# Engineering a minibinder against Klebsiella CspD

The target is the cold shock-like protein CspD from Klebsiella.

Target sequence: MEMGTVKWFNNAKGFGFICPEGGGEDIFAHYSTIQMDGYRTLKAGQAVRFDVHQGPKGNHASVIVPVEAETAA

Starting binder sequence: SNKEELEQLPEDLEFLMNIAKKQPGNRAIALDPMATIMVGTLEEEGITSPEAKKLKKEAKEARDNVDIKKMKELKGKFLEIMKRFLASQ

The two are predicted to dock like this:
Amino acid sequence: MEMGTVKWFNNAKGFGFICPEGGGEDIFAHYSTIQMDGYRTLKAGQAVRFDVHQGPKGNHASVIVPVEAETAA
Amino acid sequence: SNKEELEQLPEDLEFLMNIAKKQPGNRAIALDPMATIMVGTLEEEGITSPEAKKLKKEAKEARDNVDIKKMKELKGKFLEIMKRFLASQ
Repeated sequence: MEMGTVKWFNNAKGFGFICPEGGGEDIFAHYSTIQMDGYRTLKAGQAVRFDVHQGPKGNHASVIVPVEAETAA
Repeated sequence: SNKEELEQLPEDLEFLMNIAKKQPGNRAIALDPMATIMVGTLEEEGITSPEAKKLKKEAKEARDNVDIKKMKELKGKFLEIMKRFLASQ
């Protein structure tokens, strides 16, 4: 899994982009790949771990895990 | 439910257009959500003017053809339609 920061996410339509920490082009994110309980959404600035899948239209996250959300919480 | 979403659309579409222009590997994948936003918003708000119907058709075509220049033009027309719609609410 790679680390990244959510660059932008449209809650109503359920998609956005992740900026990879290691550099490179942004990665498309669809809400269906977000691993969290409840309503699946992300926020700009949120740290995530993710895997990349190469698709016919470009690269997208195949799995997205919010970085701790909890943790210490 | 949709007022803050509608007010955010100019920024969302501009962000996606910038991805399509600046990131070659994301050109096609950025245009898909642009079309989804424009077509879906017109449908969800019940905007059925001839101008809106034409825009929906052209946005789907620009998405399918990966036509960035056309999609930029359609974004401008969409935002004008939405400004008039919001002013009439």

All structures here are computed rather than measured, so every effect on binding is a prediction.

## Around target Phe17, Asp26 and Lys57

The first step makes the mutation A30I in the starting design, which serves as the template until a better design replaces it. Binder Ala30 lies in helix 2 and only grazes target Phe17. The mutation is predicted to weaken binding greatly. The modeled complex becomes too uncertain to assign new contacts, but a plausible explanation is that the branched isoleucine needs more room than this site offers. Ala30 stays.

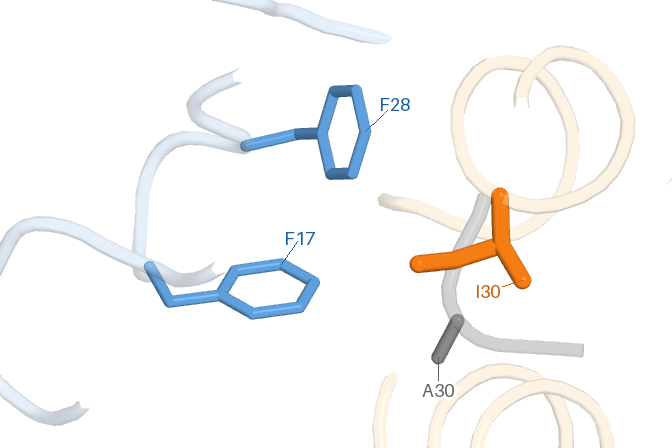
A30I beside target Phe17 and Phe28, with the old side chain in gray, the new one in orange and target residues in blue. Here and below, any dashes link polar atoms that lie close in one sampled model; the text goes by what most predictions agree on, which may be fewer bonds.

Binder Ala28, also in helix 2, rests against target Lys57. Lengthening it with A28K is predicted to destabilize the complex, and the template is unchanged. The variant has no reliable placement on the target. A long, charged side chain may be a poor substitute for a methyl group that can lie along the hydrocarbon part of the target's lysine.

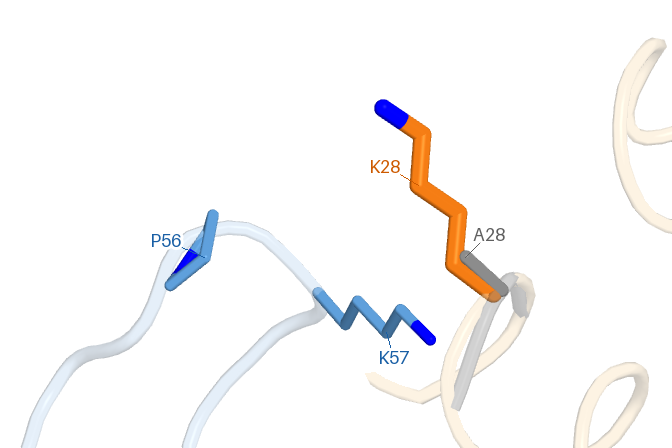
A28K with target Pro56 and Lys57.

Q23D alters the loop between helices 1 and 2. There binder Gln23 lies against target Glu25 and Asp26 and hydrogen bonds to both the backbone and the side chain of Asp26. Binding is predicted to weaken sharply, so glutamine is retained. Where Asp23 would sit is unclear, though chemistry suggests a cause: aspartate is shorter, lacks the amide that donates hydrogen bonds, and brings a negative charge to an acidic patch.

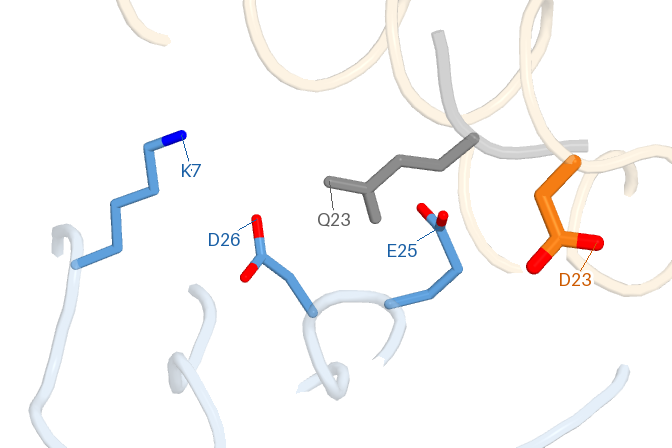
Q23D with target Lys7, Glu25 and Asp26.

In helix 1, binder Phe15 nestles against target Lys7, Trp8 and Phe17. The mutation F15W enlarges its ring system and is predicted to weaken binding, so it is dropped. No dependable arrangement of the two proteins emerges. The indole may be too wide for a space that suits a phenyl ring, since keeping a residue aromatic does not preserve its shape.

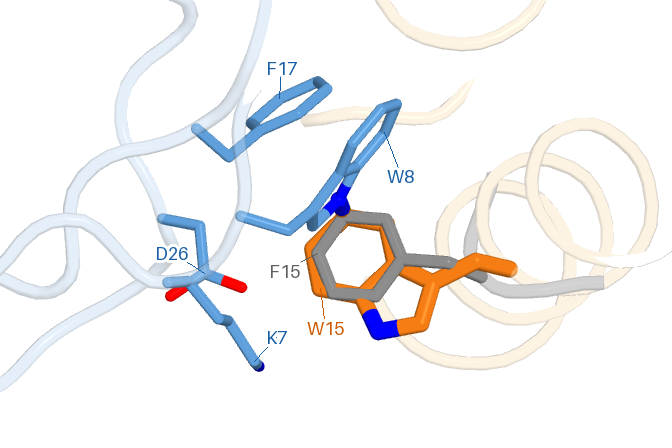
Binder mutation F15W with target Lys7, Trp8, Phe17 and Asp26.

The next step returns to binder Ala28 and its contact with target Lys57, this time with the acidic mutation A28D. The prediction is a destabilized complex, and alanine remains. The new contacts cannot be read with confidence. Because both a positive and a negative residue fare worse here, the sign of the charge is not a sufficient explanation, and the site probably favors something small and nonpolar.

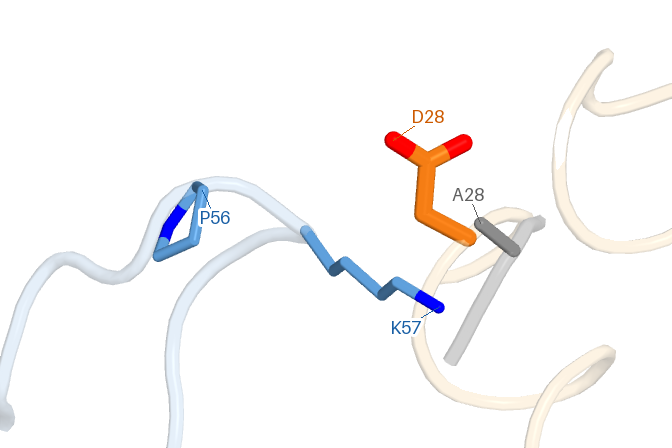
A28D with target Pro56 and Lys57.

One helical turn along, binder Asp32 leans on target Lys57 and forms a salt bridge with it. D32E, which adds a methylene group, leaves predicted binding essentially unchanged. Glu32 keeps the salt bridge but gives up the close packing. The flexible lysine can presumably reach a carboxylate on either side chain. With nothing gained, the template keeps Asp32.

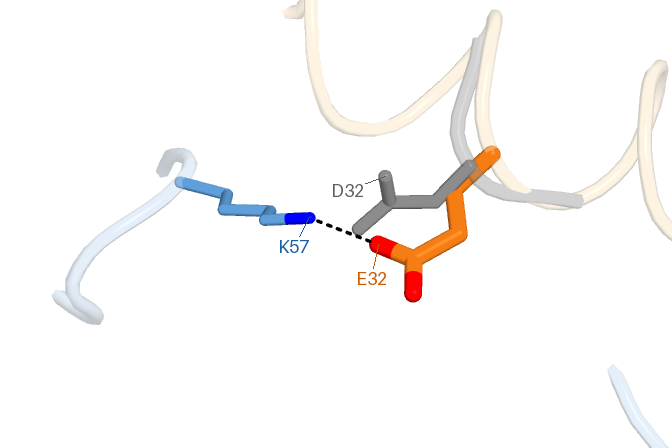
D32E with target Lys57.

## The target surface from Trp8 to Lys13

G40D adds a side chain farther along helix 2, where binder Gly40 makes only glancing contact with target Lys13. The mutation is predicted to strengthen binding, and Asp40 enters the template. Its contact with the lysine is still marginal, so direct contacts do not explain the gain. Attraction between opposite charges at a distance may contribute, as may replacing a flexible glycine within a helix.

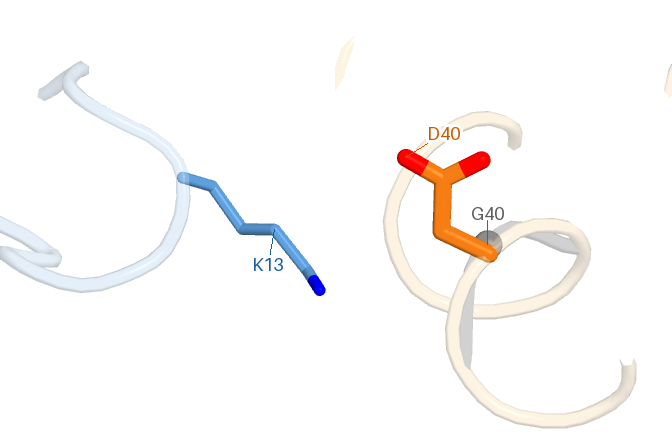
G40D with target Lys13.

Binder Asp12, in helix 1, hydrogen bonds to target Trp8 and Asn10 and also sits against the tryptophan. Reversing its charge with D12R has little effect on the predicted stability of the complex, and the mutation is not adopted.

Arg12 still touches target Trp8 but makes neither hydrogen bond. Elsewhere, binder Glu5 leaves target Ala12, and binder Gln23 loses its hydrogen bonds to target Asp26. In exchange, binder Phe15 reaches target Asp26, while binder Asn26 hydrogen bonds to target Glu25 and the backbone of target Asn59. These gains and losses may roughly cancel, so a neutral outcome can conceal a rearranged interface.

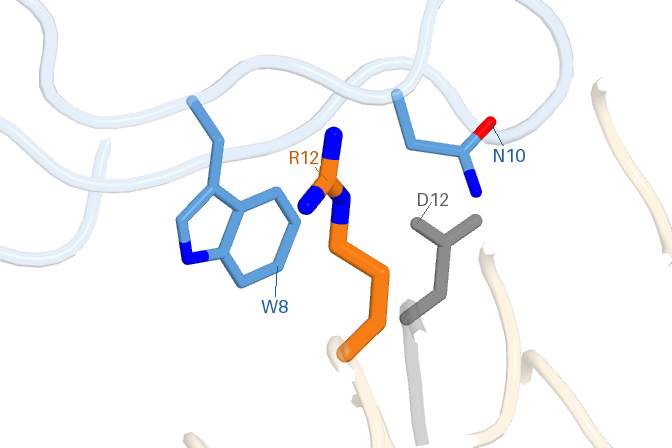
D12R with target Trp8 and Asn10.

## The phenylalanine patch and its margins

The target's strands present Phe15, Phe17 and Phe28 as an aromatic patch. Of these, binder Pro33 in helix 2 contacts only target Phe15. The mutation P33L is predicted to strengthen binding greatly, and Leu33 joins Asp40 in the template.

The leucine reaches across target Phe15, Phe17 and Phe28. Binder Asn26 also settles against target Phe17, although the hydrogen bond between the backbones of binder Ile29 and target Lys57 is lost. Fuller burial of the aromatic rings probably outweighs that loss. Leucine may also steady the helix, because it has the backbone NH that proline lacks.

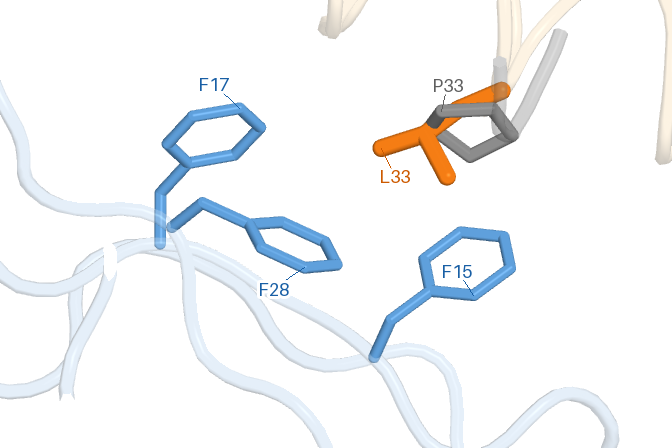
P33L with target Phe15, Phe17 and Phe28.

Binder Ile19 meets the same patch from helix 1, touching target Phe17. Exchanging it for a longer, unbranched residue through I19M is predicted to destabilize the complex, so isoleucine stays. Met19 keeps the contact and extends to target Asp26, but binder Asn26 no longer rests on target Phe17. The likely costs are this disturbed packing and the need to immobilize a more flexible side chain.

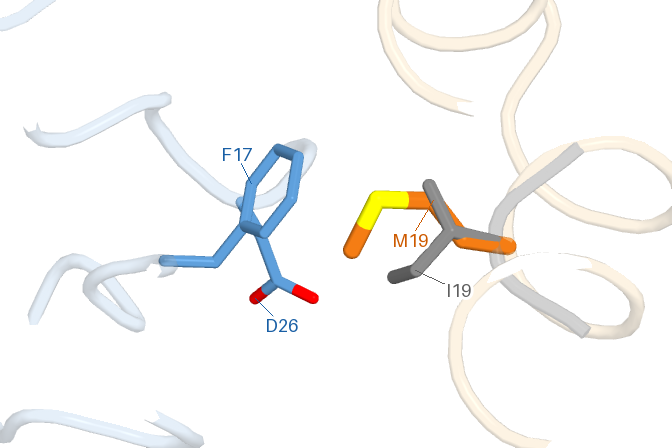
I19M with target Phe17 and Asp26.

T41A trims binder Thr41, a helix 2 residue with no persistent contact to the target. Predicted binding is about the same, and the template keeps threonine. Ala41 does not engage the target either. Its neighbor Asp40 now lies closer against target Lys13, but that adjustment appears too minor to matter.

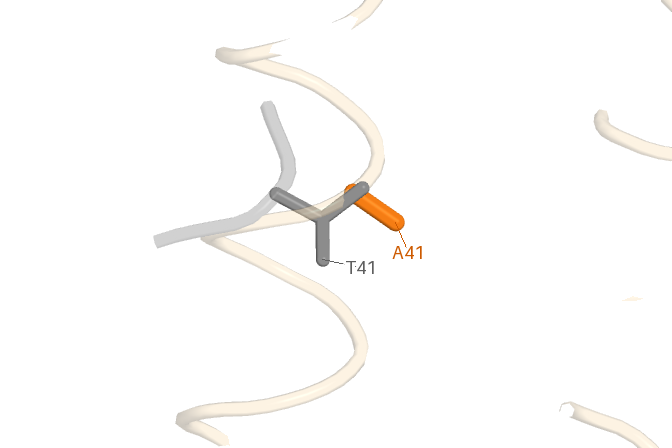
T41A in binder helix 2, with no target residue near enough to be drawn.

## The start of helix 2 and the periphery

Near the start of helix 2, binder Gly25 uses its backbone to hydrogen bond with target Glu25. G25A adds a methyl group and is predicted to weaken binding, so it is set aside. Ala25 lacks the hydrogen bond and merely brushes target Glu25, Lys57 and Gly58. Glycine may allow a close approach or a backbone conformation that a side chain makes less favorable.

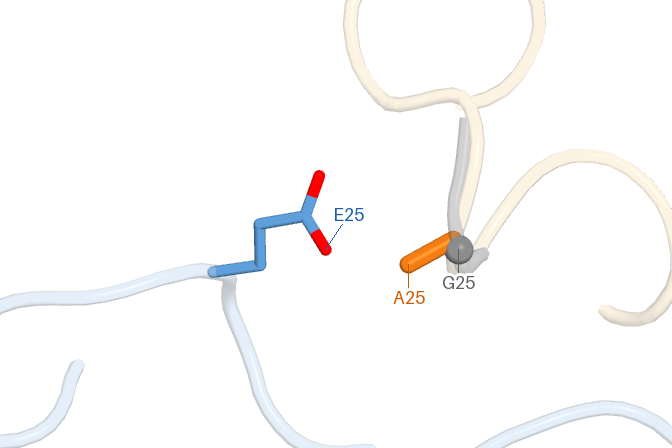
G25A with target Glu25.

The adjacent binder residue, Asn26, lies on target Phe17 and hydrogen bonds to the backbone of target Asp26. With N26K, the complex is predicted to be severely destabilized, and asparagine is kept. The variant's position is too uncertain to describe its contacts. A compact, neutral amide probably fits this site, whereas lysine would overshoot the backbone partner and could bury a charge beside an aromatic ring.

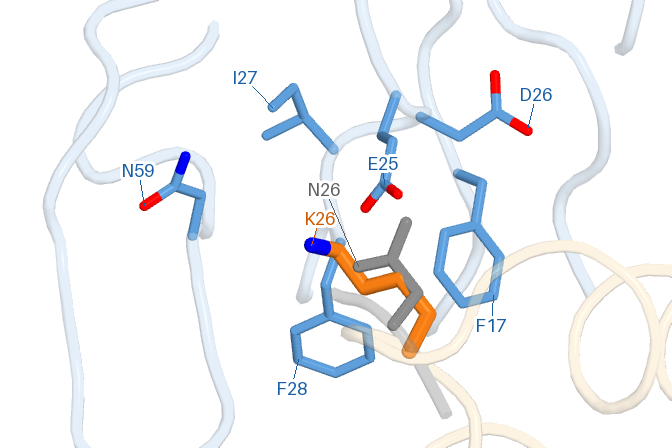
N26K with target Phe17, Glu25, Asp26, Ile27, Phe28 and Asn59.

Binder Ser49 occupies a loop and has no lasting contact with the target. Introducing a charge with S49D makes no appreciable difference to predicted binding. Asp49 also stays clear of the target, presumably in solvent that suits either polar residue. The template is left as it is.

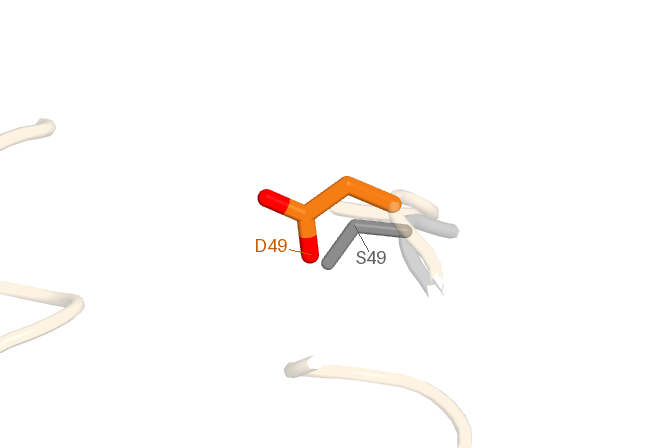
S49D in a binder loop, with no target residue close enough to show.

P10A replaces binder Pro10, which lies in helix 1 without steadily touching the target. The complex is predicted to be about as stable as before, and the mutation is not carried forward. Ala10 gains no contacts. Removing a helical proline is thus no guarantee of improvement, which suggests that the benefit of P33L owes much to the leucine's packing.

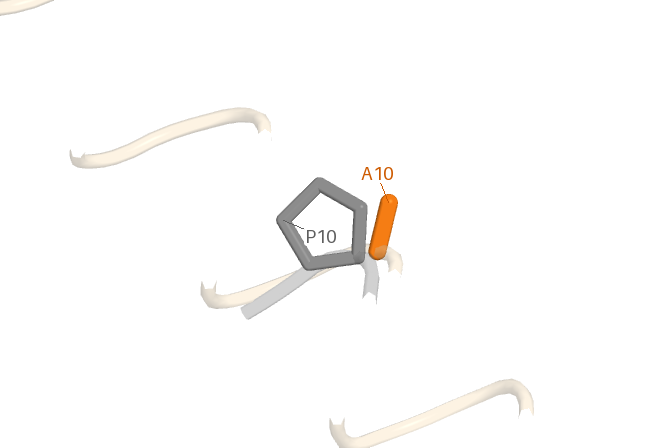
P10A in binder helix 1, with no target residue in drawing range.

G25K places a long, basic side chain at binder Gly25, whose backbone hydrogen bonds to target Glu25. This step is predicted to weaken binding, and glycine remains. Lys25 preserves the hydrogen bond and adds packing against the glutamate, so the contacts alone do not account for the result. Since alanine also fares worse, the likelier explanation is that glycine's small size or backbone freedom matters here.

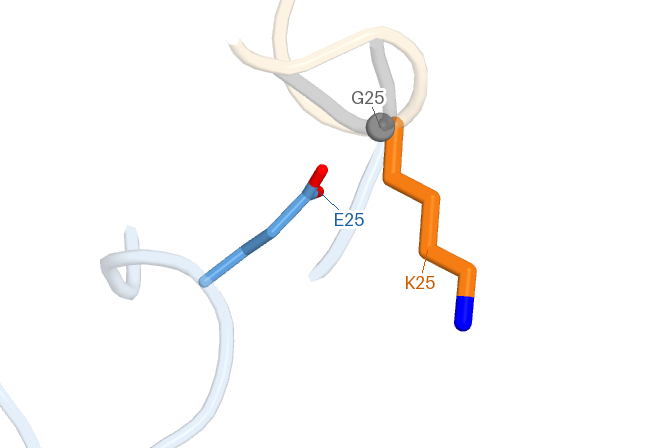
G25K with target Glu25.

## The interface as a whole

The best design carries G40D and P33L. It is predicted to bind far more strongly than the starting design, and its interface is modeled with confidence.

Final binder sequence: SNKEELEQLPEDLEFLMNIAKKQPGNRAIALDLMATIMVDTLEEEGITSPEAKKLKKEAKEARDNVDIKKMKELKGKFLEIMKRFLASQ

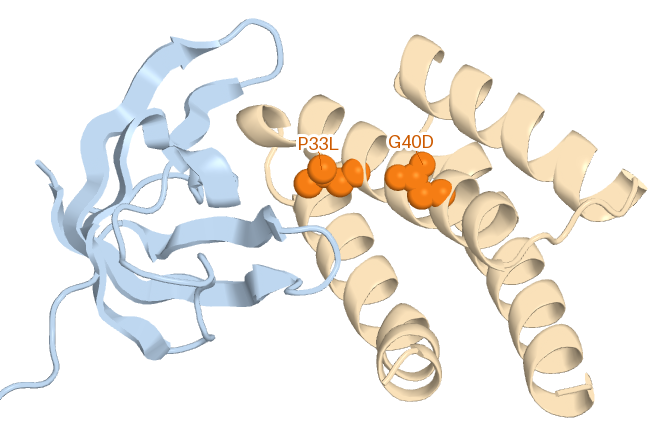
The final complex, with the target in pale blue, the binder in pale orange and the side chains introduced by G40D and P33L as orange spheres.

The predictions favor a binder that covers CspD's exposed aromatic residues with closely fitting hydrophobic side chains. From helix 1, binder Phe15, Leu16 and Ile19 together cover target Trp8 and Phe17. From helix 2, binder Ile29, Leu33 and Ile37 cover target Phe15, Phe17 and Phe28, with leucine at position 33 giving the largest predicted gain. Shape appears to matter as much as hydrophobicity, since tryptophan at binder position 15, methionine at 19 and especially isoleucine at 30 are all disfavored.

Beside this core, the predictions favor the neutral amides of binder Gln23 and Asn26, which hydrogen bond to target Asp26, and the small binder residues Gly25, Ala28 and Ala30. Acidic residues suit the rim: aspartate or glutamate at binder position 32 pairs with target Lys57, and binder Glu44 pairs with target Lys13 while Asp40 lies nearby. Binder Asp12 hydrogen bonds to the target but can give way to arginine, and positions 10, 41 and 49 tolerate the mutations tried. The changes to avoid, by these predictions, are extra bulk at the small residues, an acid at position 23, a lysine at position 26, and charges at positions 25 or 28, even when an opposite charge on the target lies close by.